# Substitutions in a minibinder against a MerR family regulator

The target was a MerR family transcriptional regulator from Bacillales: MNKTLNIREMSELTGLTAHTLRYYEKAGLLAPVSRDGQGYRSYTERDVEWVRFLRLLRDMDMPIQEMKRYSDLRSAGDSTVTERRLMLEEHQERVRRQLERLKEDMEKVEDKIRLYKQMEERVEAGHAE

The starting design was a 63-residue minibinder: MSAEEFVQRVMRDLGEEPVPSQIRRALRETRRYARETGRENSPVLRQLIRLLEALLRKMEAQN

This is the structural model for those sequences.
């Protein structure tokens, strides 16, 4: 039938701690989570897929506030699909630029170190007094 | 502080002529920041760590 998961199973499947799962619910990233007959949180397979996607957004350094905006747009339905795509593309490009800038900055540091090692060798080889 | 702002600060503090102790400090600070902010999987922070580690290895291999 329709399988449901407790918070422990949800944590295992999504790689998020129970604490983070509760925080995601409190922050509005999940719709209010259903409760079973014992009052415990009960997650569906759709919840698993959605939380896995939220995990991906967080892994890409998306701020919680942007993740909430994305979640709100998703809840509004298919009319927001283009806006959601544009949000993802913009964030992906931001991360790409950050990675490229970091790579370039590190190359400059490496070049400087190489230059100084060459200078040290010349000074030692050319030492007279 | 955003991950971008953190990375910019680290690179600024490291400067153009880092010594191994500064690189080791930057590594510790970056790992702490990633842990404290829940960003251990951040592609930007992971790349910074990889590049700092590679830089440290190059400096130590010359000895």
């Amino acid at each position: 039938m329709n399988k449901t998961l407790n918070i422990r199973e949800m944590s295992e499947l999504t790689g998020l701690t129970a604490h983070t799962l509760r925080y995601y619910e409190k922050a509005g990233l999940l719709a209010p989570v259903s409760r079973d007959g014992q009052g415990y949180r009960s997650y569906t397979e759709r919840d698993v897929e959605w939380v896995r996607f939220l995990r991906l957004l967080r892994d890409m350094d998306m701020p919680i506030q942007e993740m909430k905006r994305y979640s709100d747009l998703r809840s509004a339905g298919d009319s927001t699909v283009t806006e959601r795509r544009l949000m993802l593309e913009e964030h992906q490009e931001r991360v790409r630029r950050q990675l490229e800038r970091l790579k370039e900055d590190m190359e400059k540091v490496e070049d400087k170190i190489r230059l100084y090692k060459q200078m040290e060798e010349r000074v030692e080889a050319g030492h007279a007094e | 502080m955003s991950a971008e702002e953190f990375v910019q600060r680290v690179m600024r503090d490291l400067g153009e002529e880092p010594v191994p102790s500064q690189i080791r400090r930057a590594l510790r600070e970056t790992r702490r920041y990633a842990r404290e902010t829940g960003r251990e999987n951040s592609p930007v922070l992971r790349q910074l760590i990889r590049l700092l580690e590679a830089l440290l290895r190059k400096m130590e291999a010359q000895n």

The site lay mostly along one target helix, where Leu99, Leu102, Met106, Val109 and Ile113 formed a hydrophobic stripe bordered by Gln98, Arg101, Asp105, Glu110 and Lys112. Beside one end sat the target's Asp59, Met60 and Asp61. The binder covered this surface with its first and third helices and nearby loops. All structures and outcomes described here are a model's predictions, unverified by experiment.

## Trial 1: E4D

Glu4, in the binder's first helix, hydrogen-bonded to the target's Gln98 and formed a salt bridge with Arg101. With E4D, predicted recognition of the target continued essentially unaltered, and the starting design remained the running best. The variant could not be placed reliably, but keeping the negative charge may have been enough.

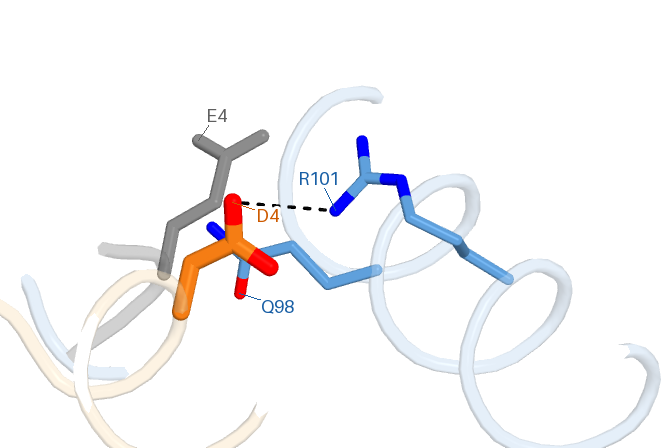
E4D beside Gln98 and Arg101, with the old side chain gray, the new one orange and target residues blue. Here and below, any dashes link polar atoms that lie close in one sampled model; some don't hold up in repeat predictions, and the text doesn't count them.

## Trial 2: V44H

Val44, near the start of the binder's third helix, packed against the target's Gln98 and Leu99. Given V44H, the binder was predicted to bind worse. Its pose was uncertain, though a polar imidazole plausibly made a poor partner for Leu99.

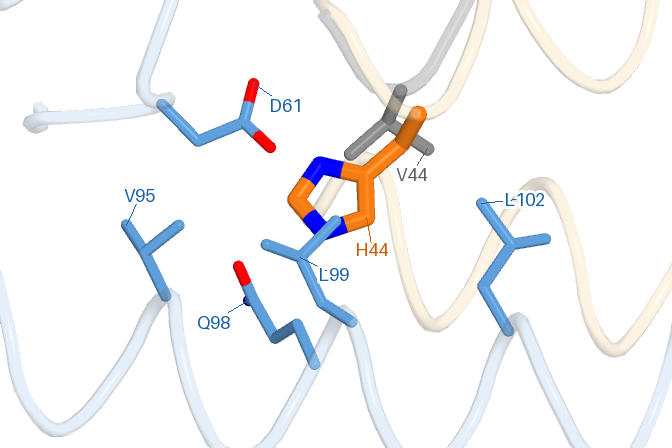
V44H with the target's Asp61, Val95, Gln98, Leu99 and Leu102.

## Trial 3: E4K

This substitution reversed the charge of the binder's Glu4, the partner of target residues Gln98 and Arg101. After E4K, the computed affinity was lower. No dependable pose emerged, but repulsion between lysine and Arg101 would fit both this loss and the tolerance of aspartate.

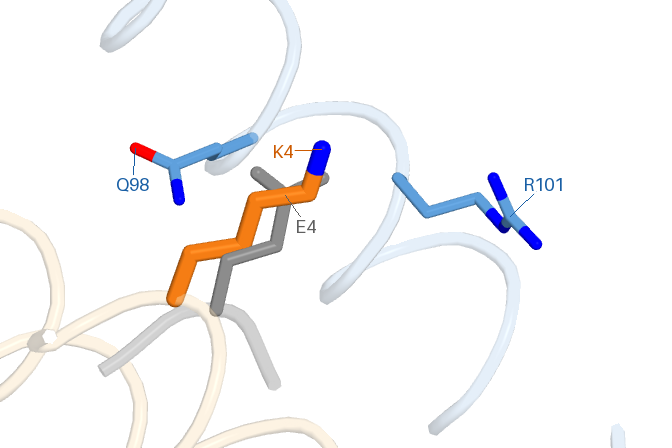
E4K with the target's Gln98 and Arg101.

## Trial 4: V44S

Here a small hydroxyl side chain replaced the binder's Val44, which rested on the target's Gln98 and Leu99. The V44S variant's engagement with the target likely faded. The model settled on no clear arrangement; serine presumably offered too little nonpolar surface to cover Leu99.

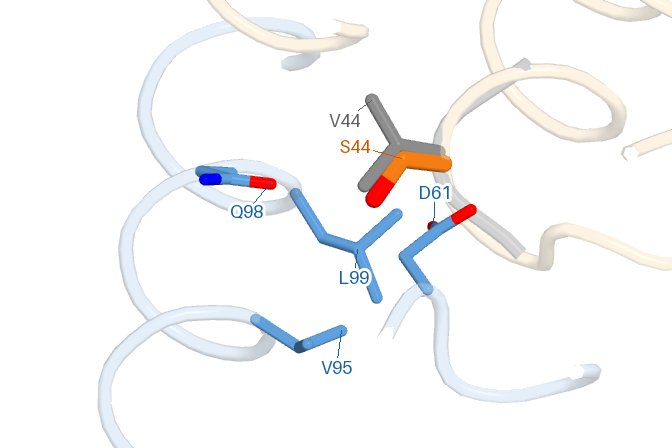
V44S, laid onto the earlier design's pose, with the target's Asp61, Val95, Gln98 and Leu99.

## Trial 5: V44L

Leucine added a carbon to the binder's Val44, again facing the target's Gln98 and Leu99. V44L left the binder with tighter predicted binding, and the variant became the running best. Leu44 kept valine's contacts and also reached the target's Leu102. Together with histidine and serine, this suggested a preference for a sizeable aliphatic group. Leucine also generally suits a helix better than valine does.

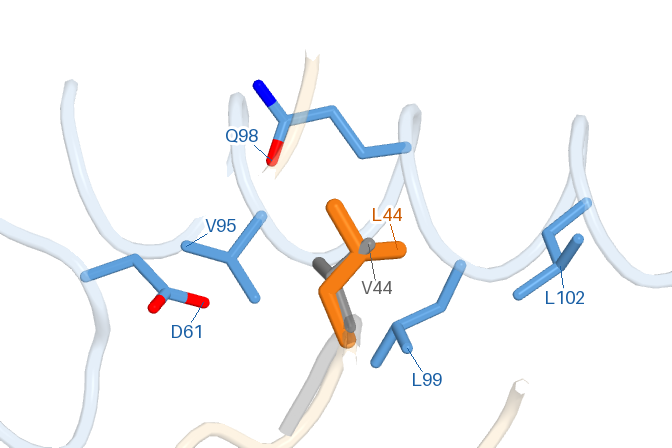
V44L with the target's Asp61, Val95, Gln98, Leu99 and Leu102.

## Trial 6: E16L

In the running best, Glu16 at the end of the binder's first helix lay against the target's Lys112 and formed a salt bridge with it. Taken alone, the E16L variant was predicted to bind far less tightly. It had no trustworthy pose, but leucine could not have kept the salt bridge, a likely source of the loss.

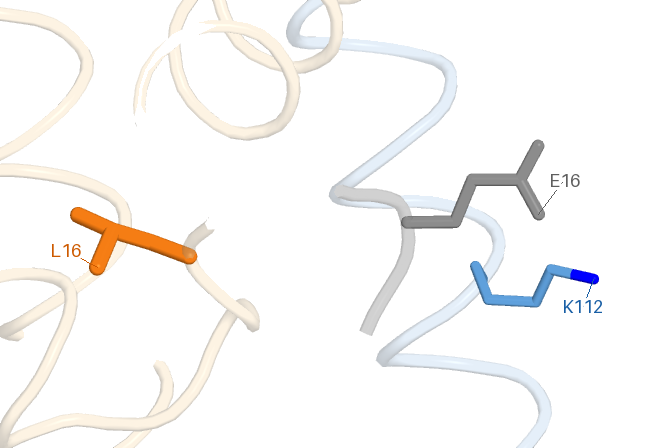
E16L, laid onto the earlier design's pose, with the target's Lys112.

## Trial 7: L51V

Leu51, midway along the binder's third helix, sat on the target's Leu102 and Met106. With L51V, modelled recognition deteriorated sharply. The new contacts could not be established. Valine is shorter and branches close to the backbone, so it may have left a gap over the stripe or weakened the helix.

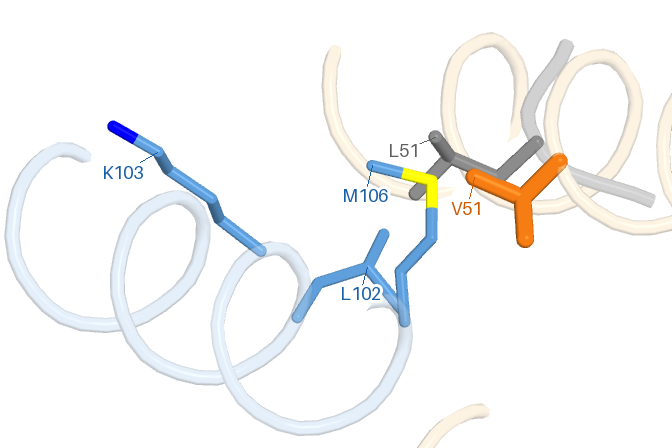
L51V with the target's Leu102, Lys103 and Met106.

## Trial 8: K58H

Farther along that helix, the binder's Lys58 formed a salt bridge with the target's Glu110. Given K58H, the binder was expected to bind much worse. Its placement was unresolved, but histidine, shorter and mostly neutral, would probably have paired poorly with the glutamate.

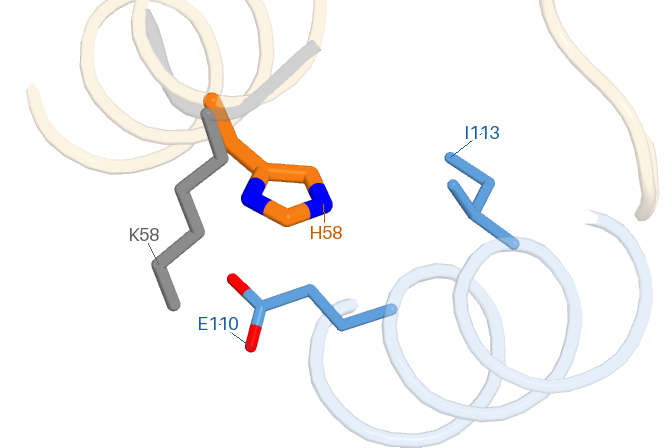
K58H, laid onto the earlier design's pose, with the target's Glu110 and Ile113.

## Trial 9: M11R

Met11 extended from the binder's first helix onto the target's Leu102, Asp105 and Met106. After M11R, the predicted affinity was far lower, and no reliable pose was found. Arginine might in principle have paired with Asp105, but bringing a charge against Leu102 and Met106 probably cost more.

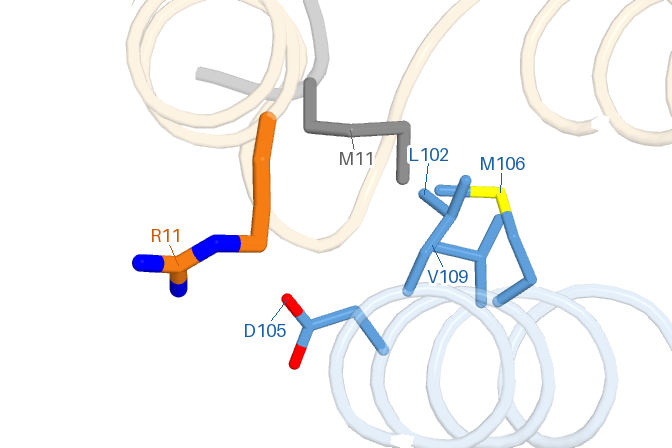
M11R with the target's Leu102, Asp105, Met106 and Val109.

## Trial 10: P43I

Pro43, at the start of the binder's third helix, touched the target's Met60, Val95 and Leu99. The P43I variant's engagement likely intensified, and it became the running best, carrying Leu44 with it.

Ile43 stayed on Met60 and Leu99, left Val95, and formed a backbone-to-backbone hydrogen bond with the target's Asp59. Proline lacks an amide hydrogen, so replacing it may have allowed this bond while keeping hydrophobic cover. Other binder residues adjusted: Asn41 lost its hold on Asp59, Leu44 lost Leu102 but gained a backbone hydrogen bond to Asp61, and Glu17 came against Lys112.

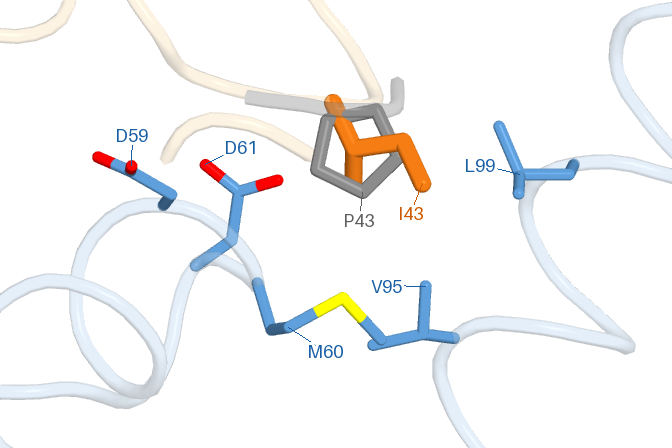
P43I with the target's Asp59, Met60, Asp61, Val95 and Leu99.

## Trial 11: M11L

Leucine offered a branched hydrophobic alternative to the binder's Met11, which still spanned the target's Leu102, Asp105 and Met106. M11L left the binder with much weaker predicted binding. Leu11 touched only Asp105, and the binder's Glu17 slipped off Lys112. Hydrophobicity alone seemed insufficient; methionine's reach and flexibility probably mattered too.

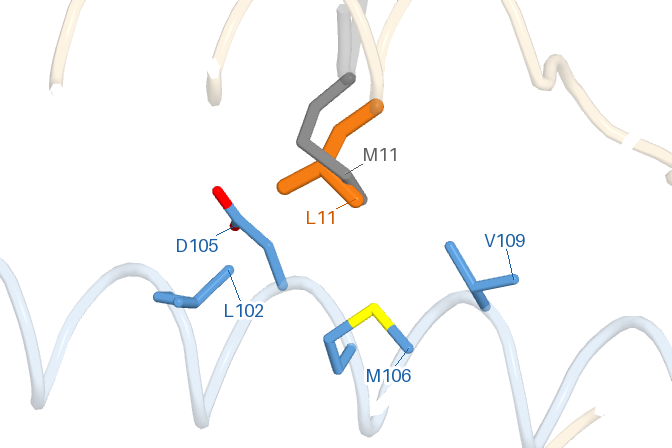
M11L with the target's Leu102, Asp105, Met106 and Val109.

## Trial 12: M11D

Next, a short acid replaced the binder's Met11 over the target's Leu102, Asp105 and Met106. The M11D variant was predicted to bind less tightly than the running best. Asp11 touched Leu102 and Asp105 but missed Met106, and its charge sat close to that of Asp105, probably unfavorably.

Elsewhere in the binder, Glu17 gained a salt bridge with Lys112, Lys58 packed against Glu110, Leu55 moved from Ile113 to Val109, and Gln47 left Leu102. The new salt bridge may have softened the loss, but the contacts did not clearly explain why aspartate cost less than leucine.

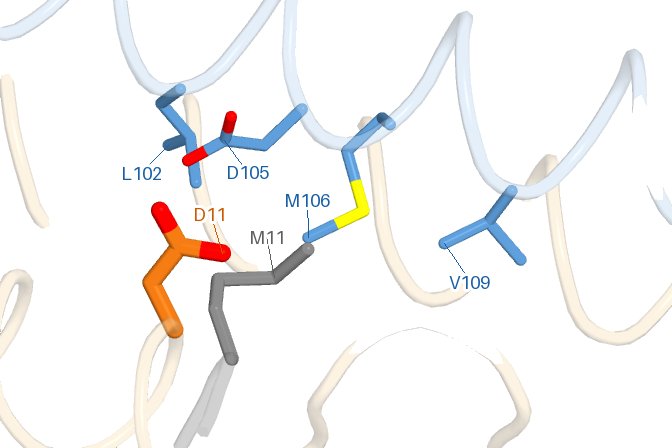
M11D with the target's Leu102, Asp105, Met106 and Val109.

## Trial 13: E17K

Glu17, in the loop after the binder's first helix, lay against the target's Lys112 and Tyr116 and hydrogen-bonded to the tyrosine. With E17K, predicted recognition improved, and the substitution joined Ile43 and Leu44 in the running best.

Lys17 itself made no lasting contact with the target. Instead, the binder's Gln8 met Arg101, Leu14 met Val109, and the Gly15 backbone hydrogen-bonded to Lys112, while Val7 left Leu102 and Pro18 left Val109. The benefit was probably indirect, perhaps through a reseating of the first helix.

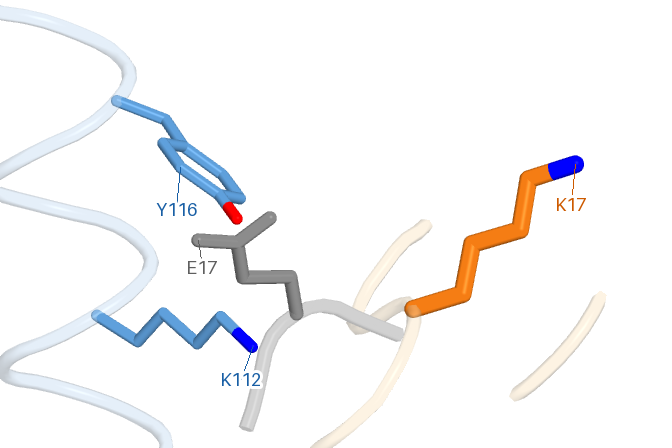
E17K with the target's Lys112 and Tyr116.

## Trial 14: L44N

The binder's Leu44 now packed against the target's Gln98 and Leu99, with its backbone bonded to Asp61. Given L44N, the binder was predicted to bind far worse, and its pose was indeterminate. Asparagine is near leucine in size and could in principle have kept the backbone bond, so polarity was the likely problem, consistent with histidine and serine.

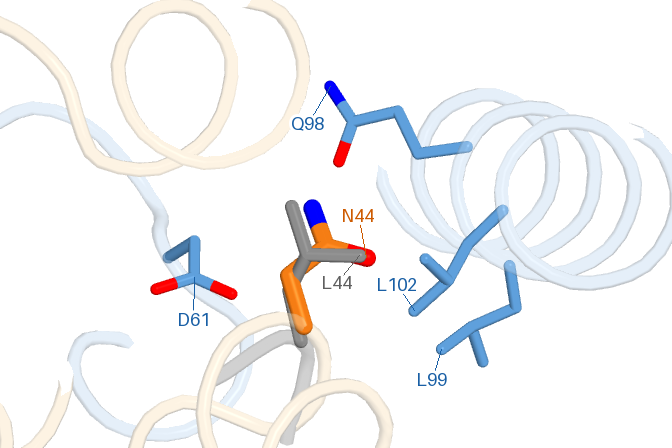
L44N, laid onto the earlier design's pose, with the target's Asp61, Gln98, Leu99 and Leu102.

## Trial 15: P18F

The binder's loop residue Pro18 rested on the target's Lys112 and Ile113. After P18F, the computed affinity was lower. Phe18 kept those contacts and added Val109 and Tyr116, and the binder's Val7 returned to Leu102. However, Leu14 lost Val109 and Gly15 lost its bond to Lys112. The larger ring, or the loss of proline's rigidity, may have undone the seating that came with E17K.

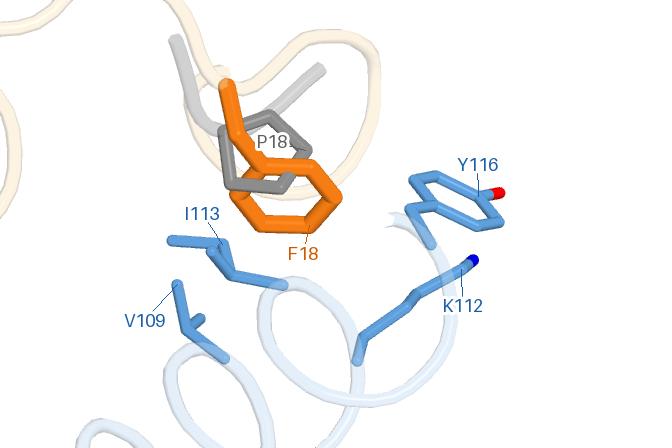
P18F with the target's Val109, Lys112, Ile113 and Tyr116.

## Trial 16: Q8M

Gln8, in the binder's first helix, lay against the target's Arg101. The Q8M variant's predicted engagement faded steeply. Met8 only grazed the arginine. A polar amide may have suited this charged edge better, though so small a change in contacts did not explain the size of the loss.

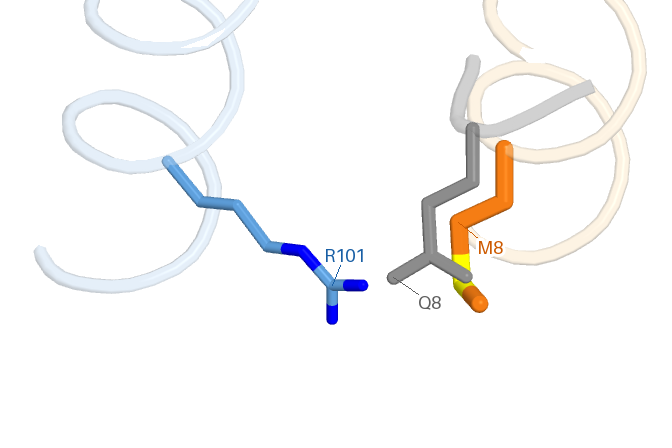
Q8M with the target's Arg101.

## The final design

The best design overall combined V44L, P43I and E17K: MSAEEFVQRVMRDLGEKPVPSQIRRALRETRRYARETGRENSILLRQLIRLLEALLRKMEAQN

It was predicted to bind far better than the starting design, and its interface was modelled with confidence.

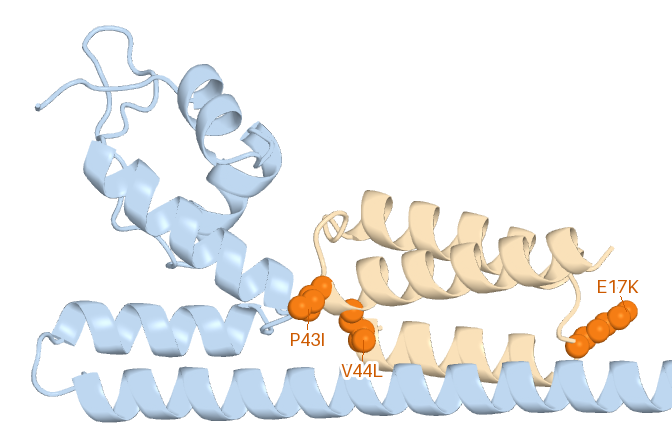
The final complex, with the target pale blue, the binder pale orange and side chains that differ from the start as orange spheres.

## What this target wants from a binder

The predictions favored nonpolar side chains with enough reach to cover the target's hydrophobic stripe. On the binder, that meant methionine at 11 and leucine at 51 over Leu102 and Met106, leucine at 44 against Gln98 and Leu99, and isoleucine at 43 against Met60 and Leu99. Backbone hydrogen bonds to the target's Asp59 and Asp61 secured that end. The binder's Leu48, Leu52, Leu55 and Met59 continued the cover toward Ile113, but were not varied.

Along the edges, the model preferred an acid at binder position 4, glutamine at 8, glutamate at 16 and lysine at 58. The salt bridges first seen for Glu4, Glu16 and Lys58 were absent from the final model, where Lys58 lay near the target's like-charged Arg114, so those pairings remained tentative. In the loop, lysine at 17 and proline at 18 went with a first helix seated against Val109 and Lys112.

The predictions argued against polar residues at binder position 44, charged or shorter branched ones at 11, valine at 51, lysine at 4, and hydrophobic replacements at 8 and 16. Extra contacts were no guarantee either: Phe18 touched more of the target than proline did, yet was predicted to bind worse.